A tyrosine on a surface helix stood at the centre of this site, between a polar, lysine-bearing patch and a small hydrophobic one. The target was the helicase C-terminal domain of human SUPV3L1, a mitochondrial ATP-dependent RNA helicase.

Target sequence: VLDHALESLDNLRPGDCIVCFSKNDIYSVSRQIEIRGLESAVIYGSLPPGTKLAQAKKFNDPNDPCKILVATDAIGMGLNLSIRRIIFYSLIKPSINEKGERELEPITTSQALQIAGRAGRFSSRFKEGEVTTMNHEDLSLLKEILKRPVDPIRAAGLHPTAEQIE

Starting 94-residue minibinder: MRRRRRRRRRRRRVRRMLRKVSLILKKLSKYEGKFSYEYDEEEGIVEIRDGNGNIIAVLLDSEEWYLDFMMKLNRIYNLSDEVLDELDEATREV

All structures and binding outcomes here were computed, not measured. Each mutant was built from the parent sequence, the best binder up to that point. Substitutions always refer to the binder, and their contact partners to the target.

## Mutant 1

Y66N/M71L/D81L/D88Q spanned the interface: Y66 had rested on target L47 and P48, M71 on Y27, D81 on S22 through N24, and D88 on K23, Y44 and S46. The predicted hold loosened greatly, and no reliable pose remained. Removing two carboxylates near target K23 may have contributed.

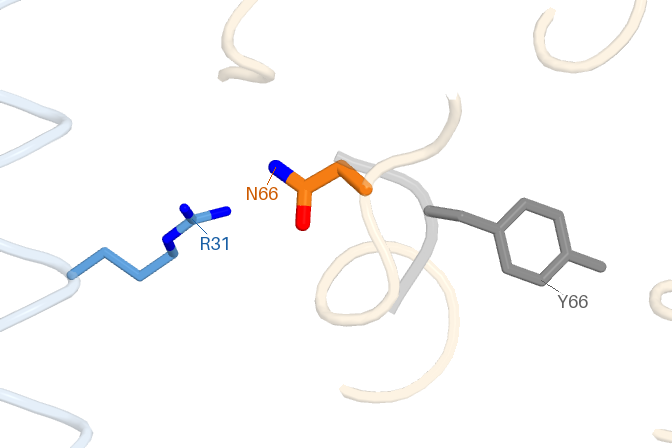
Y66N near target R31, with the old binder overlaid on the new pose (old side chain gray, new orange, target blue). These views use one predicted model apiece and draw its polar contacts as dashes; the text follows the consensus of the predictions, so the two can differ.

## Mutant 2

In L79N/D81E/L84F/R92Y, the first three original residues had gathered around target K23, N24 and Y27, while R92 grazed S46. This was predicted to be a far weaker binder. E81 kept its backbone hydrogen bonds and Y92 gained some, but N79 lost its bond to target N24, one possible cause.

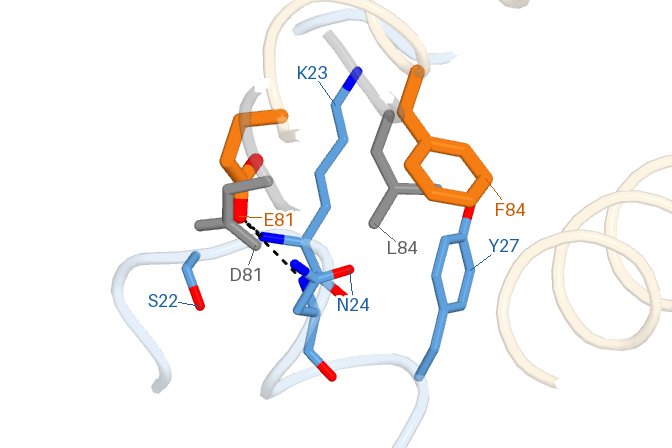
D81E and L84F with target S22, K23, N24 and Y27.

## Mutant 3

N74M/L84Y replaced two neighbours of target Y27, of which N74 also hydrogen-bonded to N24. Modelling suggested a large loss of affinity, with no dependable pose. Methionine's inability to reproduce the amide's hydrogen bonding was a plausible factor.

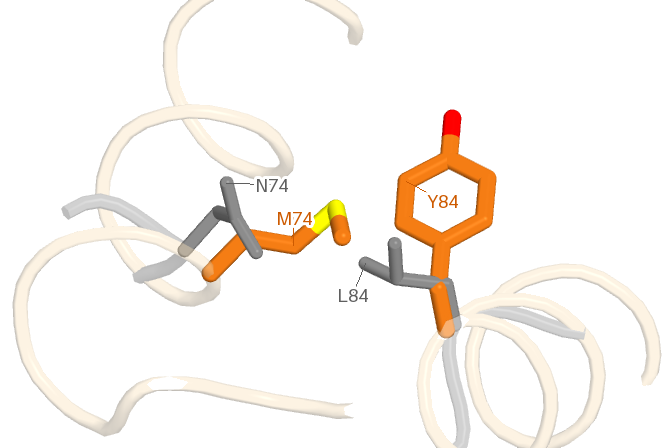
L84Y and N74M, with the old binder overlaid on the new pose.

## Mutant 4

L79S/D88V changed a backbone partner of target N24 and the aspartate bonded to K23 and S46. The computed grip slackened sharply, and the binder's placement became uncertain. Valine's lack of charge probably mattered, since serine could still offer its backbone.

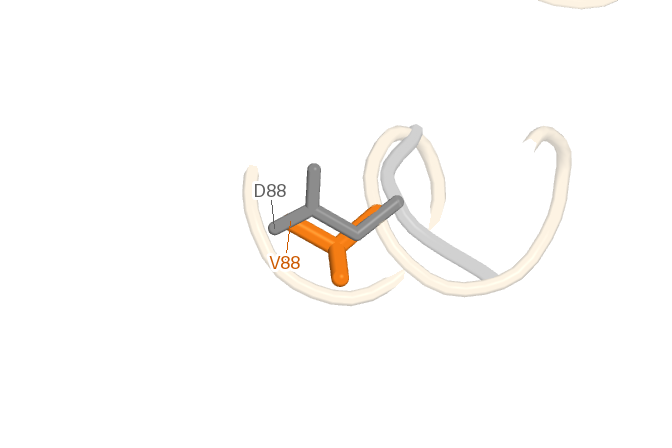
D88V, with the old binder overlaid on the new pose.

## Mutant 5

N74I/D85E altered the amide bonded to target N24 and the acid bridging K23 and R102. The variant was modelled as much weaker and had no trustworthy pose. Either the missing amide or the longer acid could have disturbed this polar network.

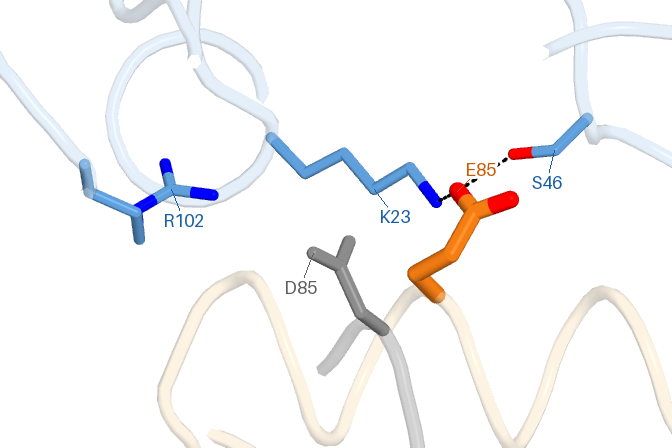
D85E with target K23, S46 and R102.

## Mutant 6

In R19L/R75E, R19 had lacked a steady partner, while R75 lay against target R31. Predicted affinity stayed about level, and the parent sequence was kept. E75 formed a salt bridge with R31, perhaps offset by lost packing on target L47 and P48.

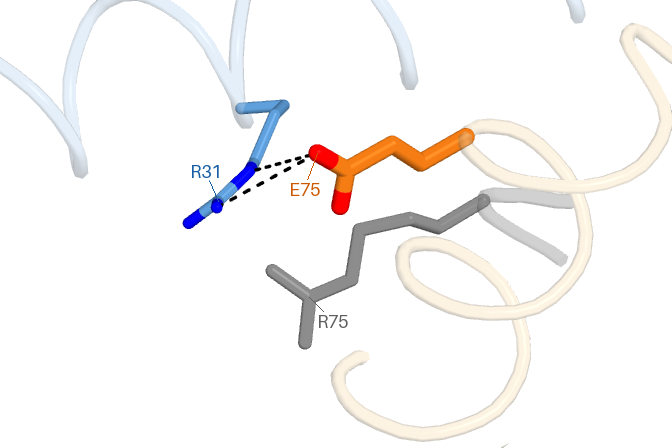
R75E with target R31.

## Mutant 7

N74F/D81Y put rings in place of two hydrogen-bond partners of target N24. The modelled hold loosened. F74 lay against target Y27 and S28, and Y81 against K23, but packing apparently could not replace the original polar bonds.

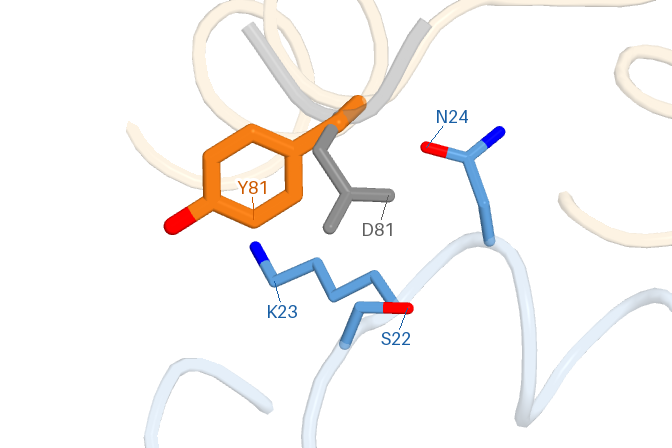
D81Y with target S22, K23 and N24.

## Mutant 8

Before L67V/M70E/L84W, L67 had contacted target V42, L47, T51 and Q55, M70 had grazed Y27, and L84 had met K23 and Y27. The mutant was predicted to bind far more weakly. E70 paired with target K23 while binder D85 lost that pairing, suggesting that the new acid or the bulky tryptophan disrupted the polar patch.

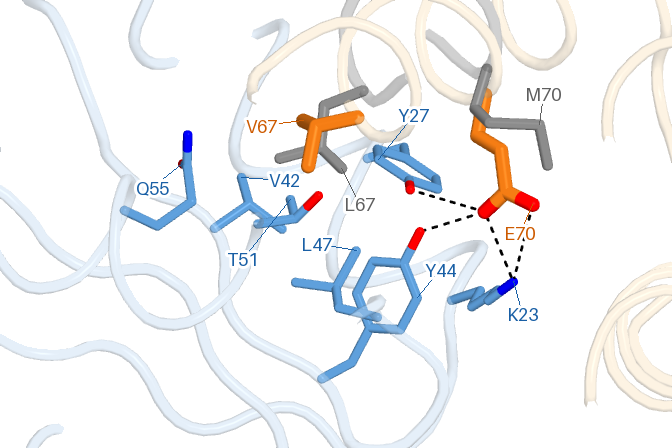
L67V and M70E with target K23, Y27, V42, Y44, L47, T51 and Q55.

## Mutant 9

L67V/R75D/L84F changed the leucine on the target's V42 patch, the arginine beside R31, and the leucine on K23 and Y27. Modelling suggested a large gain in affinity, and this became the parent sequence. V67 touched target V42 and Q55, D75 formed a salt bridge with R31, and F84 added N24. Better fit and charge matching may both have helped, though no substitution was isolated.

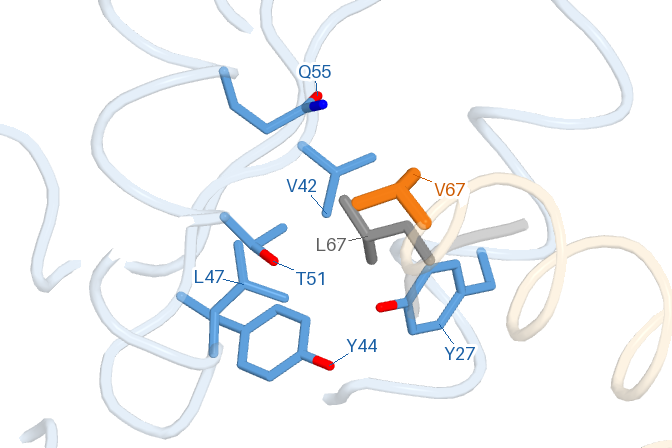
L67V with target Y27, V42, Y44, L47, T51 and Q55.

## Mutant 10

E64N/Y66F/N78E/F84L altered hydrogen-bond partners of target T51 (E64) and N24 (N78), plus the rings on P48 (Y66) and Y27 (F84). The predicted hold weakened greatly. N64 switched to target Q55, F66 left T51, and E78 scarcely reached N24. Losing both contacts with T51 may have been costly.

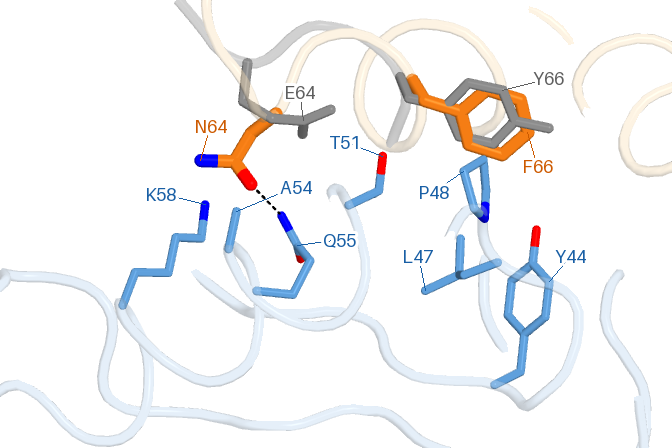
Y66F and E64N with target residues including L47, P48, T51 and Q55.

## Mutant 11

E64S/D75R/F84L replaced partners of target T51, R31 and Y27, respectively. Predicted to be neither stronger nor weaker, it was not carried forward. S64 bonded to target Q55 and K58, R75 faced the like-charged R31, and L84 kept the ring's partners. Neither D75 nor F84 seemed essential here, which pointed toward V67 for the earlier gain.

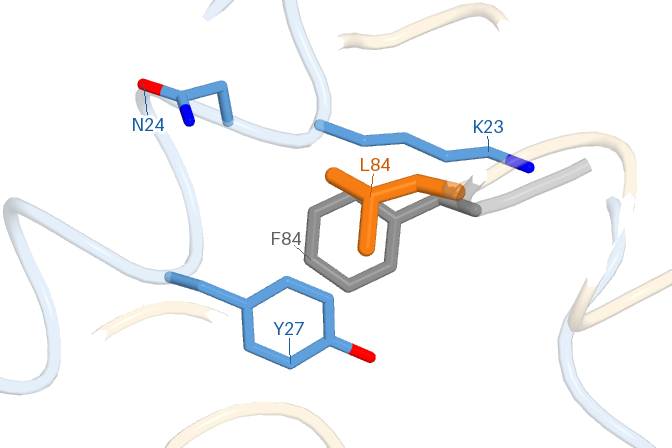
F84L with target K23, N24 and Y27.

## Mutant 12

K26Q/I55V/N78E/F84L changed two positions without steady contacts, along with N78 and F84, both touching target N24. Computed affinity was roughly retained, and the parent sequence stood. L84 preserved the packing while E78 lost the hydrogen bond. Their tolerance here cast suspicion on E64N or Y66F in mutant 10.

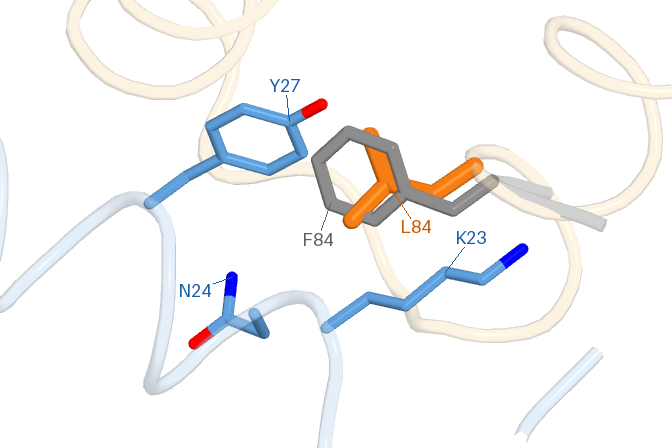
F84L beside target K23, N24 and Y27.

## Mutant 13

In R15L/V67L/F84L/A90V, only V67 (on target V42 and Q55) and F84 (on K23, N24 and Y27) had made steady contacts. The modelled grip loosened markedly. L67 touched more residues, yet hydrogen bonds to target T51 and S46 disappeared. The longer side chain may have shifted the binder's seating.

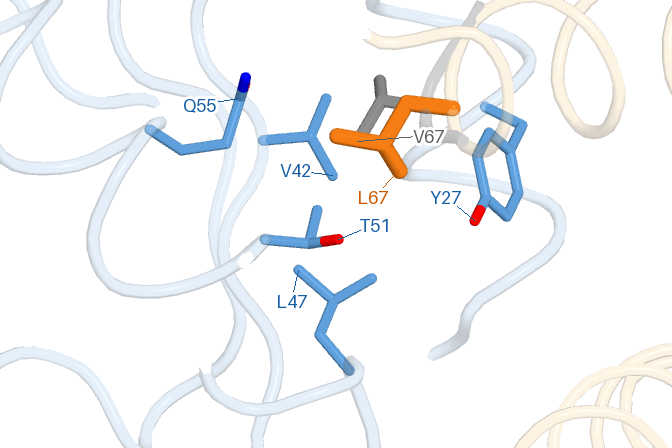
V67L with target Y27, V42, L47, T51 and Q55.

## Mutant 14

K72R/I76N changed two residues in the binder's second helix, neither with a steady partner. The variant was the stronger predicted binder and became the parent sequence. R72 formed a salt bridge with target E34, despite lying near R31. That bridge was the likelier explanation, as N76 made no lasting contact.

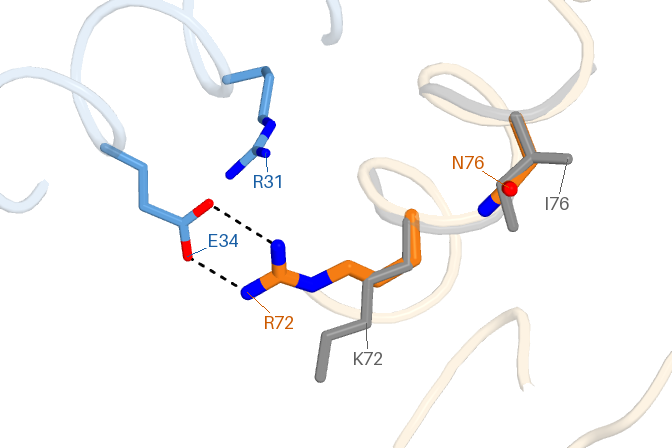
K72R and I76N with target R31 and E34.

## Mutant 15

Of the residues replaced in K27V/K34S/V58I/M71I, only M71 had steadily touched the target, at S30 and R31. Modelling suggested a slight gain in affinity, and all four substitutions were carried forward. I71 added target Y27 and binder V67 reached L47, perhaps reflecting snugger packing.

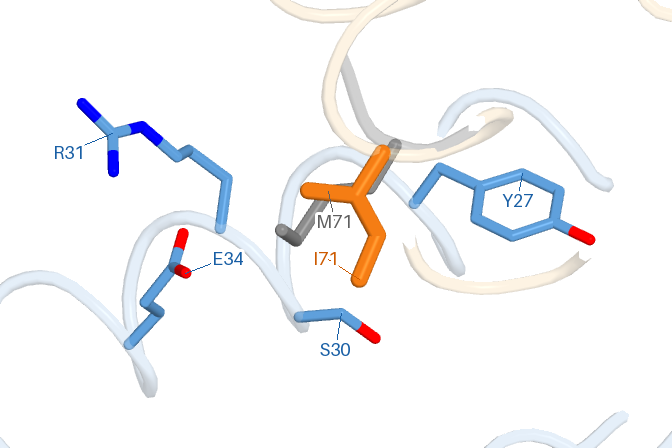
M71I with target Y27, S30, R31 and E34.

## Mutant 16

V67L/D75R/F84L restored the starting residues at positions facing target V42, R31 and Y27. The predicted hold became far looser. L67 spread onto target Y27 and T51, binder E64 moved from T51 to K58, and R75 lost the salt bridge. Since mutant 11 had tolerated D75R/F84L, leucine at 67 was the leading suspect.

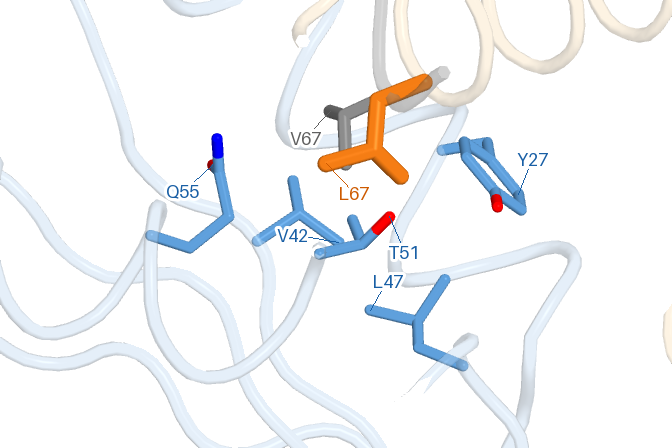
V67L beside target Y27, V42, L47, T51 and Q55.

## Mutant 17

Before N74I/F84V/D88E, N74 had bonded to target N24 and S28, F84 had covered K23, N24 and Y27, and D88 had engaged K23, Y44 and S46. The mutant was computed to be far weaker, with no convincing pose. Lost hydrogen bonds, reduced bulk and a longer acid could each have contributed.

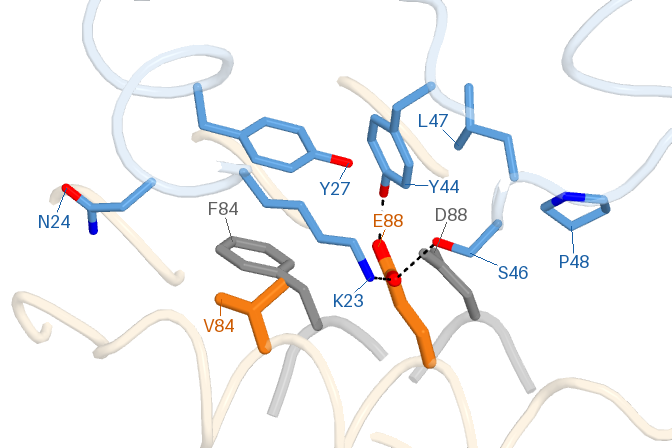
D88E and F84V with target residues including K23, N24, Y27, Y44 and S46.

## Mutant 18

D75R/N78G/E82R/R92E replaced partners of target R31, N24, R102 and S46, respectively. Modelled affinity fell steeply. R75 and R82 now faced target arginines, while G78 and E92 lost their predecessors' hydrogen bonds. Accumulated repulsion and lost bonds probably acted together.

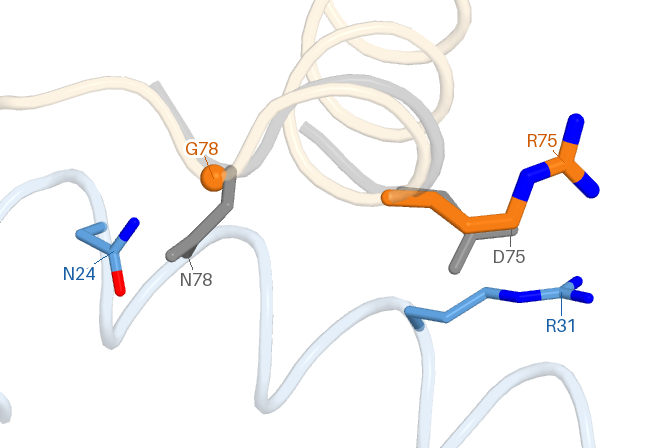
D75R and N78G with target N24 and R31.

## The final design and what the target favored

The best design was mutant 15, predicted to bind far better than the start and carrying K27V/K34S/V58I/L67V/M71I/K72R/R75D/I76N/L84F.

Final sequence: MRRRRRRRRRRRRVRRMLRKVSLILKVLSKYEGSFSYEYDEEEGIVEIRDGNGNIIAILLDSEEWYVDFMIRLNDNYNLSDEVFDELDEATREV

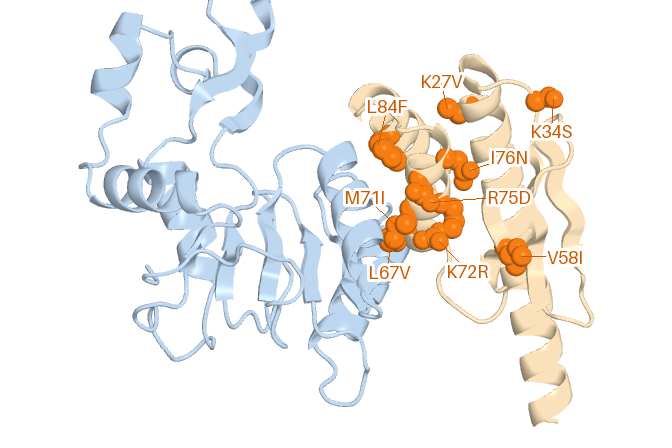
The final complex, with the target pale blue, the binder pale orange, and side chains that differ from the start as orange spheres.

Because substitutions always came in groups, preferences at single positions remained inferences. On the hydrophobic side, the predictions favored a compact valine at binder position 67 against target V42 and L47, with Y66 over P48. Around target Y27, they slightly favored the design with isoleucine at 71 and accepted phenylalanine or leucine at 84.

On the polar side, they favored keeping binder N74 for target N24 and S28, D81 for the backbone of K23 and N24, and D85 and D88 for the charge of K23. At the edges, they favored opposite charges: binder R72 with target E34, E82 with R102 and, less critically, D75 with R31.

The changes to avoid, by these predictions, were leucine at 67, hydrophobic replacements for N74 or the aspartates at 81 and 88, and several charge reversals that put like charges across the interface.